Interviewer: What is the target?

Designer: It is a cyanobacterial protein, the FdxN element excision controlling factor, or possibly one domain of it. The binder is a nanobody. All structures and binding effects here come from computation, not measurement.

Interviewer: The target sequence is MDKLNLYRELIQKLLTARAKLRSKSDPVESQTIFDTTKDHYQLVHVGWKDSSTRIYGCVLHIDIKDGKIWVQHDGTEDAIADQLVSEGVPKQDIVIAYHAPHVRQYTEFAVG

The starting nanobody is EVQLVESGGGLVQAGGSLRLSCVASGISLENGWNAWYRQPPGNERDWVATIIVDETNYADSVKGRFTVSRDNAKNTLYLQMNSLEPEDTATYYCWDFKEEIWGQGTLVTVSS

Numbering runs sequentially along each chain, without an antibody scheme. Where is the site?

Designer: It spans the target's N-terminal helix, including K3, L6, Y7, E9, L10 and K13, and a helix end and loop from S86 to P90. The starting design is our baseline, and each variant builds on the best so far.

Interviewer: Binder I52, in CDR2, rests against target K3. Does I to E at position 52 improve recognition?

Designer: No, predicted recognition worsens, and no reliable pose emerges. Glutamate could pair with lysine, but this spot may prefer a nonpolar neighbor for the lysine's carbon chain.

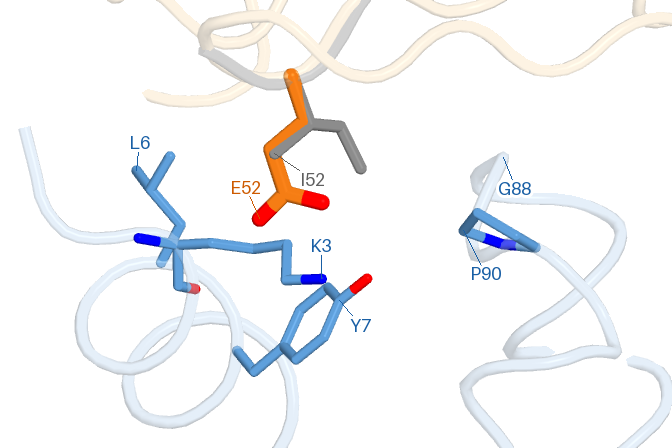
I to E at binder position 52, overlaid on the baseline pose near target K3, L6 and Y7, with the old side chain gray, the new one orange and target residues blue. Each close-up shows one of several predicted models, with close polar atoms joined by dashes; the text goes by what most predictions agree on, which may be fewer bonds.

Interviewer: Binder E55 forms a salt bridge with target K3, and F97, in CDR3, contacts target L6, E9, L10 and K13. Do E to Y at position 55 and F to V at position 97 hold the target more firmly?

Designer: Less firmly, by prediction, and the pose is uncertain. Losing the charge or the bulk could be responsible.

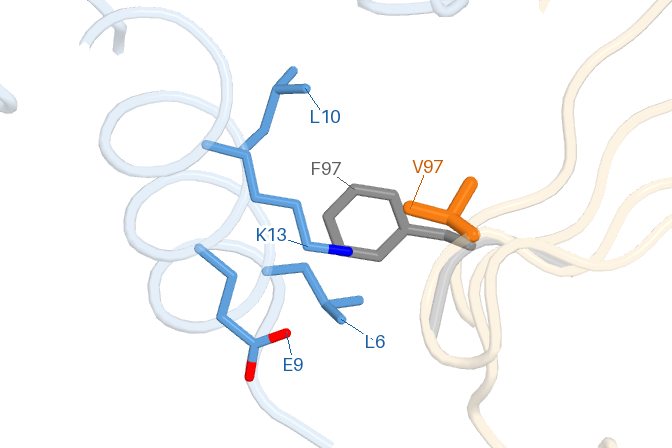
F to V at position 97, overlaid on the baseline pose beside target L6, E9, L10 and K13.

Interviewer: Take F to Y at position 97 alone, against the same helix face. Is it likely to gain or lose affinity?

Designer: It is likely to lose affinity, and has no dependable pose. The added hydroxyl may be awkward beside the target's leucines.

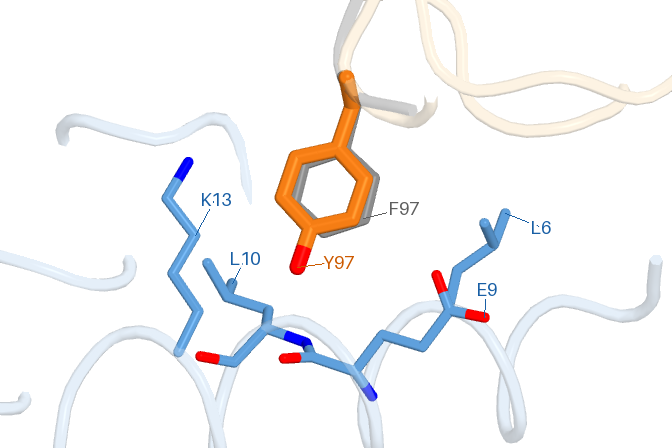
F to Y at position 97, with target L6, E9, L10 and K13.

Interviewer: Binder T50, in CDR2, lies against target G88. Which direction does binding move with T to S at position 50?

Designer: Upward, in the prediction, so this becomes the baseline. S50 hydrogen-bonds to the G88 backbone, though binder W33 loses contact with target E87. Glycine leaves its backbone exposed, and dropping a methyl probably lets the hydroxyl approach it.

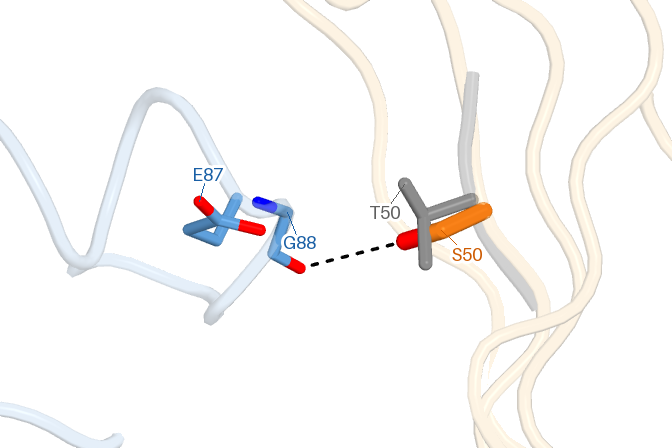
T to S at position 50, with target E87 and G88.

Interviewer: Binder E55 pairs with target K3 but also sits near the like-charged target D93. What does E to N at position 55 do to affinity?

Designer: Predicted affinity decreases. N55 hydrogen-bonds to K3 and removes the charge conflict, but the salt bridge seems worth more than that relief.

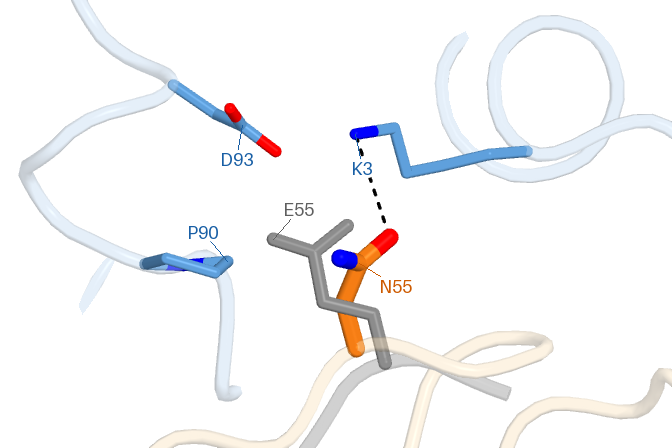
E to N at position 55, with target K3, P90 and D93.

Interviewer: Binder S50 has its hydrogen bond to target G88. Does binding survive S to D at position 50 intact?

Designer: No, it is predicted to weaken sharply, with no trustworthy pose. Aspartate is larger, charged and normally unable to donate a hydrogen bond, probably a poor match for such close backbone contact.

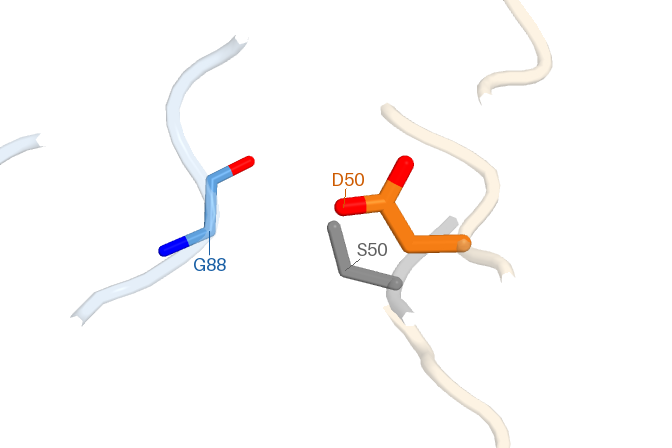
S to D at position 50, with target G88.

Interviewer: Back to binder I52, against target K3. Does I to M at position 52 improve recognition?

Designer: No, modelled recognition worsens. M52 reaches target L6 and Y7 as well as K3, but binder W33 loses Y7. The longer chain may simply compete with its neighbor.

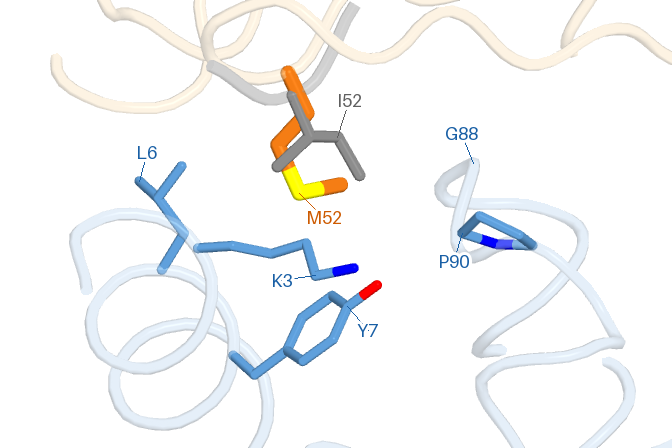
I to M at position 52, with target K3, L6 and Y7.

Interviewer: Binder V53, in CDR2, leans on target D2 and K3. Does V to D at position 53 give a firmer hold?

Designer: The expected hold is less firm. The packing disappears, and D53 sits near target D2, where the negative charges probably repel.

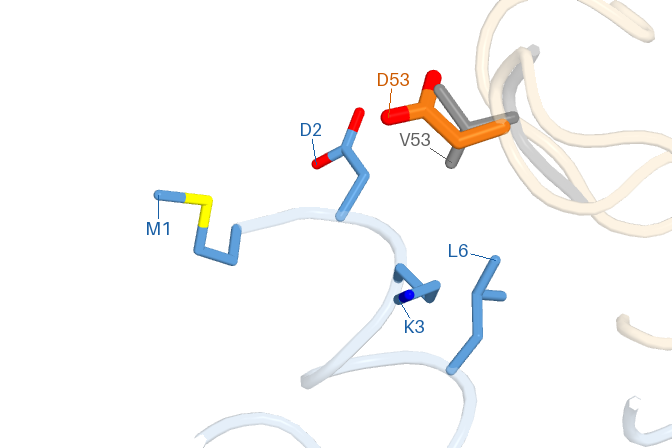
V to D at position 53, with target M1, D2, K3 and L6.

Interviewer: Binder N31, in CDR1, grazes target M1 and L6, while E100, in CDR3, packs and forms a salt bridge with target K13. Do N to S at position 31 and E to H at position 100 gain or lose affinity?

Designer: They likely lose it, and the pose is unresolved. Giving up the salt bridge is a plausible cause, but neither swap is isolated.

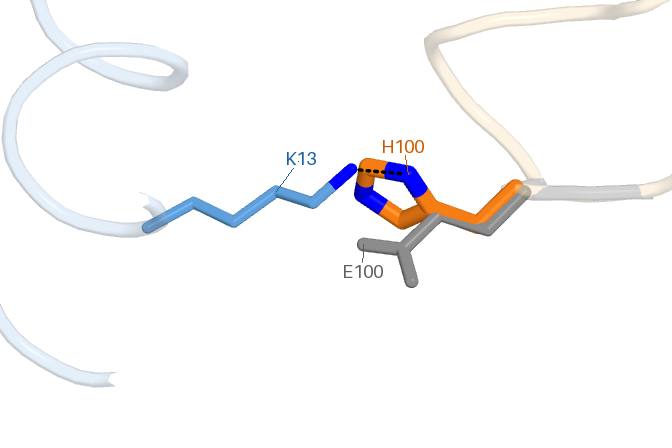
E to H at position 100, with target K13.

Interviewer: Which way does binding move with V to S at position 53, the valine against target D2 and K3?

Designer: Downward, as computed. Serine only brushes target M1, K3 and L6, and binder N57 loses a hydrogen bond to the target's G88 backbone. Since a neutral replacement also falls short, valine's packing itself seems useful.

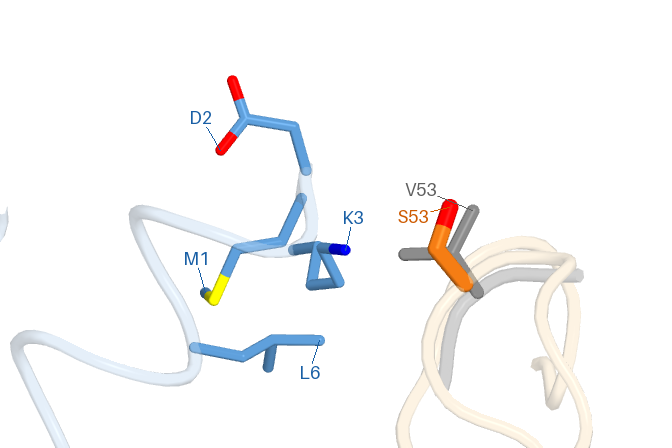
V to S at position 53, with target M1, D2, K3 and L6.

Interviewer: Binder E100 pairs with target K13. Evaluate E to R at position 100.

Designer: Predicted affinity decreases, without a convincing pose. Arginine presumably turns attraction to the lysine into repulsion.

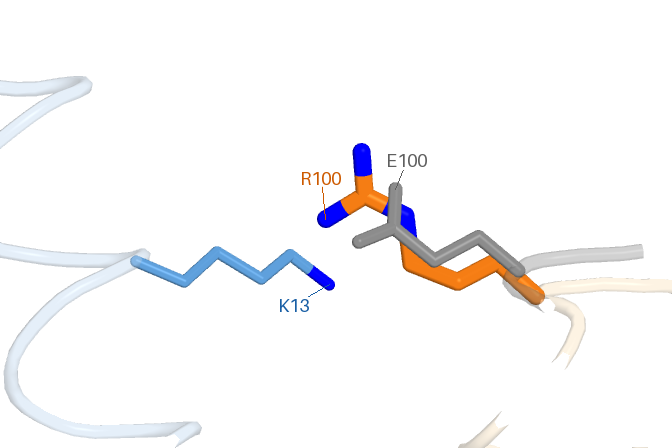
E to R at position 100, with target K13.

Interviewer: Binder W33, in CDR1, covers target L6, Y7, L10 and V89. Binder K98, in CDR3, just skims target M1 in this baseline. Does binding survive W to M at position 33 with K to V at position 98?

Designer: No, the prediction is much weaker and the placement uncertain. I suspect the loss of a ring over that hydrophobic patch, though the swap at 98 may contribute.

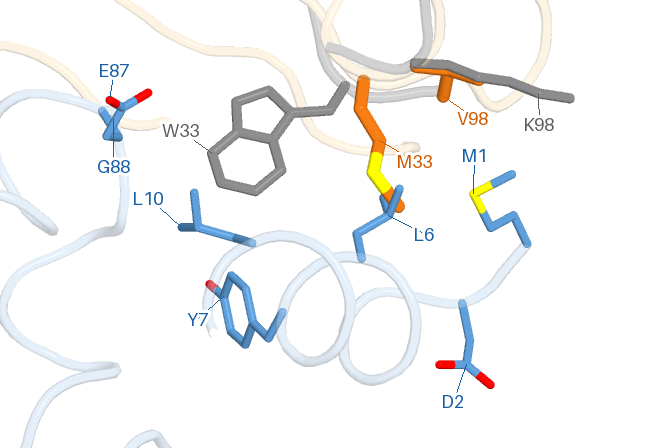
W to M at position 33 and K to V at position 98, overlaid on the baseline pose near target M1, L6, Y7 and L10.

Interviewer: Binder N57, in CDR2, hydrogen-bonds to the target's G88 backbone and touches P90. Does N to Y at position 57 improve recognition?

Designer: No, predicted recognition worsens, and no clear pose results. A large ring may fit poorly against this loop.

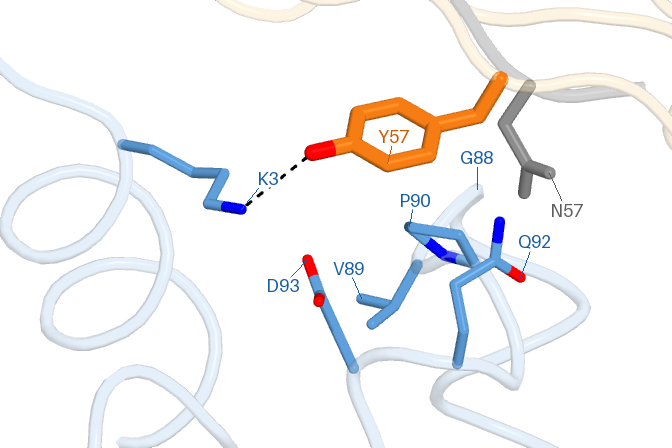
N to Y at position 57, with target G88, V89 and P90.

Interviewer: Binder F97 still sits on target L6, E9, L10 and K13. Does F to W at position 97 bind more firmly?

Designer: Far less firmly, by prediction, with no credible pose. Together with the tyrosine result, that suggests little room for anything larger than phenylalanine.

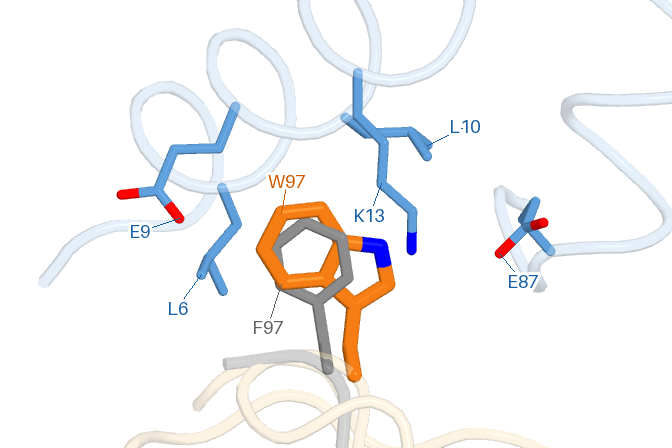
F to W at position 97, with target L6, E9, L10 and K13.

Interviewer: With binder F97 on that helix and E100 paired with target K13, assess F to L at position 97 plus E to W at position 100.

Designer: The pair likely gains affinity, and both carry forward. L97 keeps target L6, E9 and L10, while W100 lies on L10 and K13. The backbones of binder L97 and K98 hydrogen-bond to K13, and framework Y37 gains a hydrogen bond to target E87. Added packing and hydrogen bonds may outweigh the lost salt bridge, but neither swap can take the credit alone.

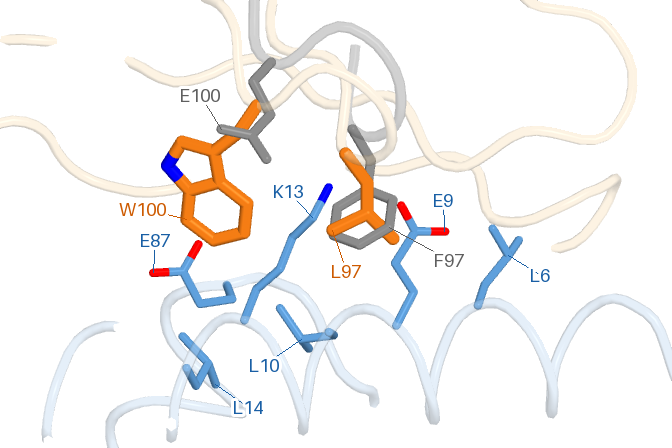
F to L at position 97 and E to W at position 100, with target L6, E9, L10, K13, L14 and E87.

Interviewer: Binder N57 still meets target G88 and P90. Where does binding go with N to L at position 57?

Designer: Steeply downward, in the prediction. Leucine keeps P90 but cannot make the G88 hydrogen bond. Binder S50 loses its own bond to G88, and L97 loses target E9, so the wider interface seems disturbed.

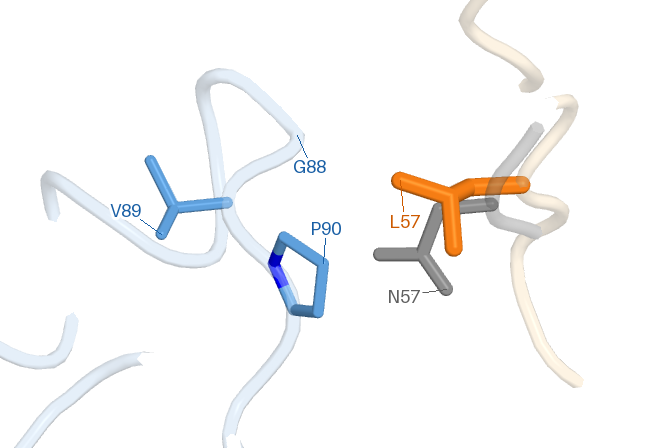
N to L at position 57, with target G88, V89 and P90.

Interviewer: Binder E55 pairs with target K3, and K98 bonds through its backbone to target K13. What is the effect of E to K at position 55 with K to V at position 98?

Designer: Predicted affinity decreases greatly, and the pose is unreliable. K55 would face another lysine, but V98 appears in both this large drop and an earlier one, so either swap could matter.

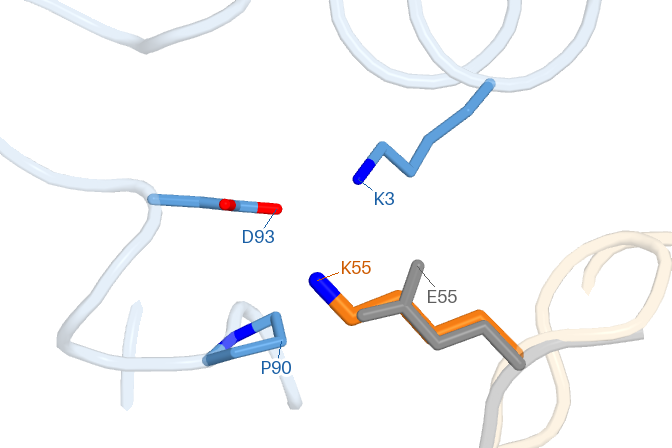
E to K at position 55, overlaid on the baseline pose near target K3, P90 and D93.

Interviewer: Binder W33 now contacts target L6, Y7, L10, G88 and V89. Does binding survive W to F at position 33?

Designer: Yes, and it is predicted to improve, making this the baseline. F33 keeps all but L10. Binder S50 now also packs against G88 and I52 reaches Y7, although N57 loses its G88 hydrogen bond. The smaller ring may let its neighbors settle closer.

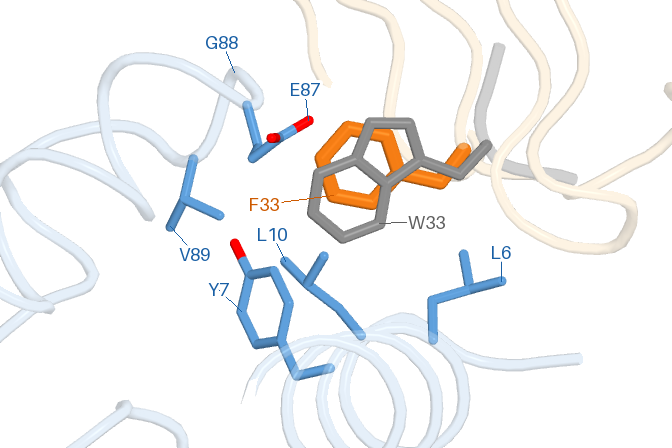
W to F at position 33, with target L6, Y7, L10, G88 and V89.

Interviewer: Binder F33 rests on target L6, Y7, G88 and V89. Does F to P at position 33 improve recognition?

Designer: No, predicted recognition is far worse, with no settled pose. Proline removes the aromatic surface and may distort the binder's backbone.

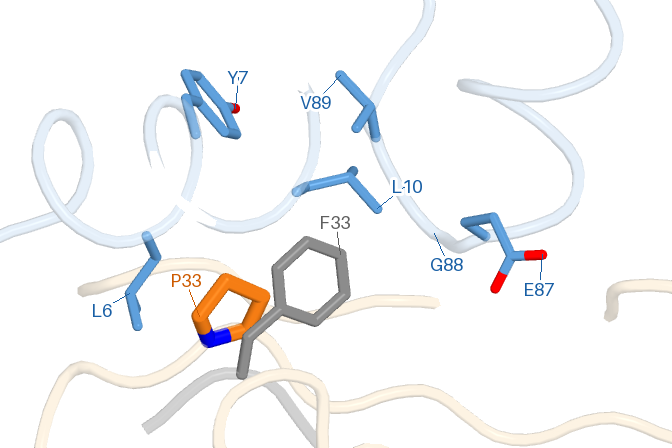
F to P at position 33, with target L6, Y7, G88 and V89.

Interviewer: Which design is best overall?

Designer: The one carrying F33, S50, L97 and W100. Its predicted binding is far better than the start's, though the modelled interface is only moderately certain. Its sequence is EVQLVESGGGLVQAGGSLRLSCVASGISLENGFNAWYRQPPGNERDWVASIIVDETNYADSVKGRFTVSRDNAKNTLYLQMNSLEPEDTATYYCWDLKEWIWGQGTLVTVSS

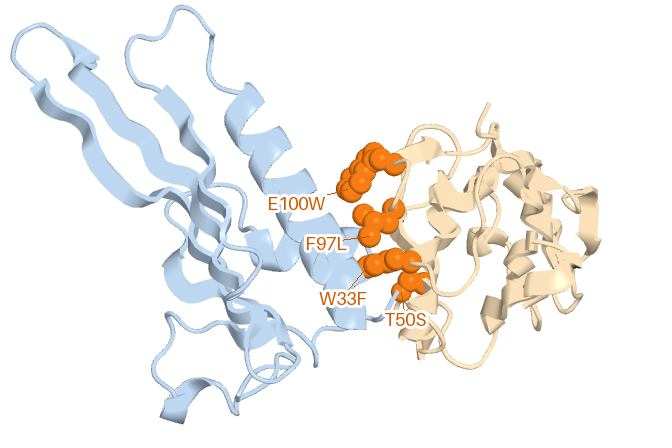
The final complex, with the target pale blue, the binder pale orange and side chains that differ from the start as orange spheres.

Interviewer: What does this target want from a binder?

Designer: The predictions favor a modest aromatic ring at binder position 33, over target L6, Y7, G88 and V89. They favor L97 and W100 as a pair along the helix, with W100 reaching target L10, K13, L14 and E87 and the CDR3 backbone bonding to K13.

Around target S86 to P90, they favor a small hydroxyl at binder position 50 and a compact polar asparagine at 57, with framework Y37 and W47 also making contact. Near target K3, they favor branched nonpolar I52 and V53 and a negative charge at 55.

They disfavor acids at 50, 52 and 53, tyrosine or leucine at 57, rings larger than phenylalanine at 97, proline at 33, and arginine at 100 facing target K13.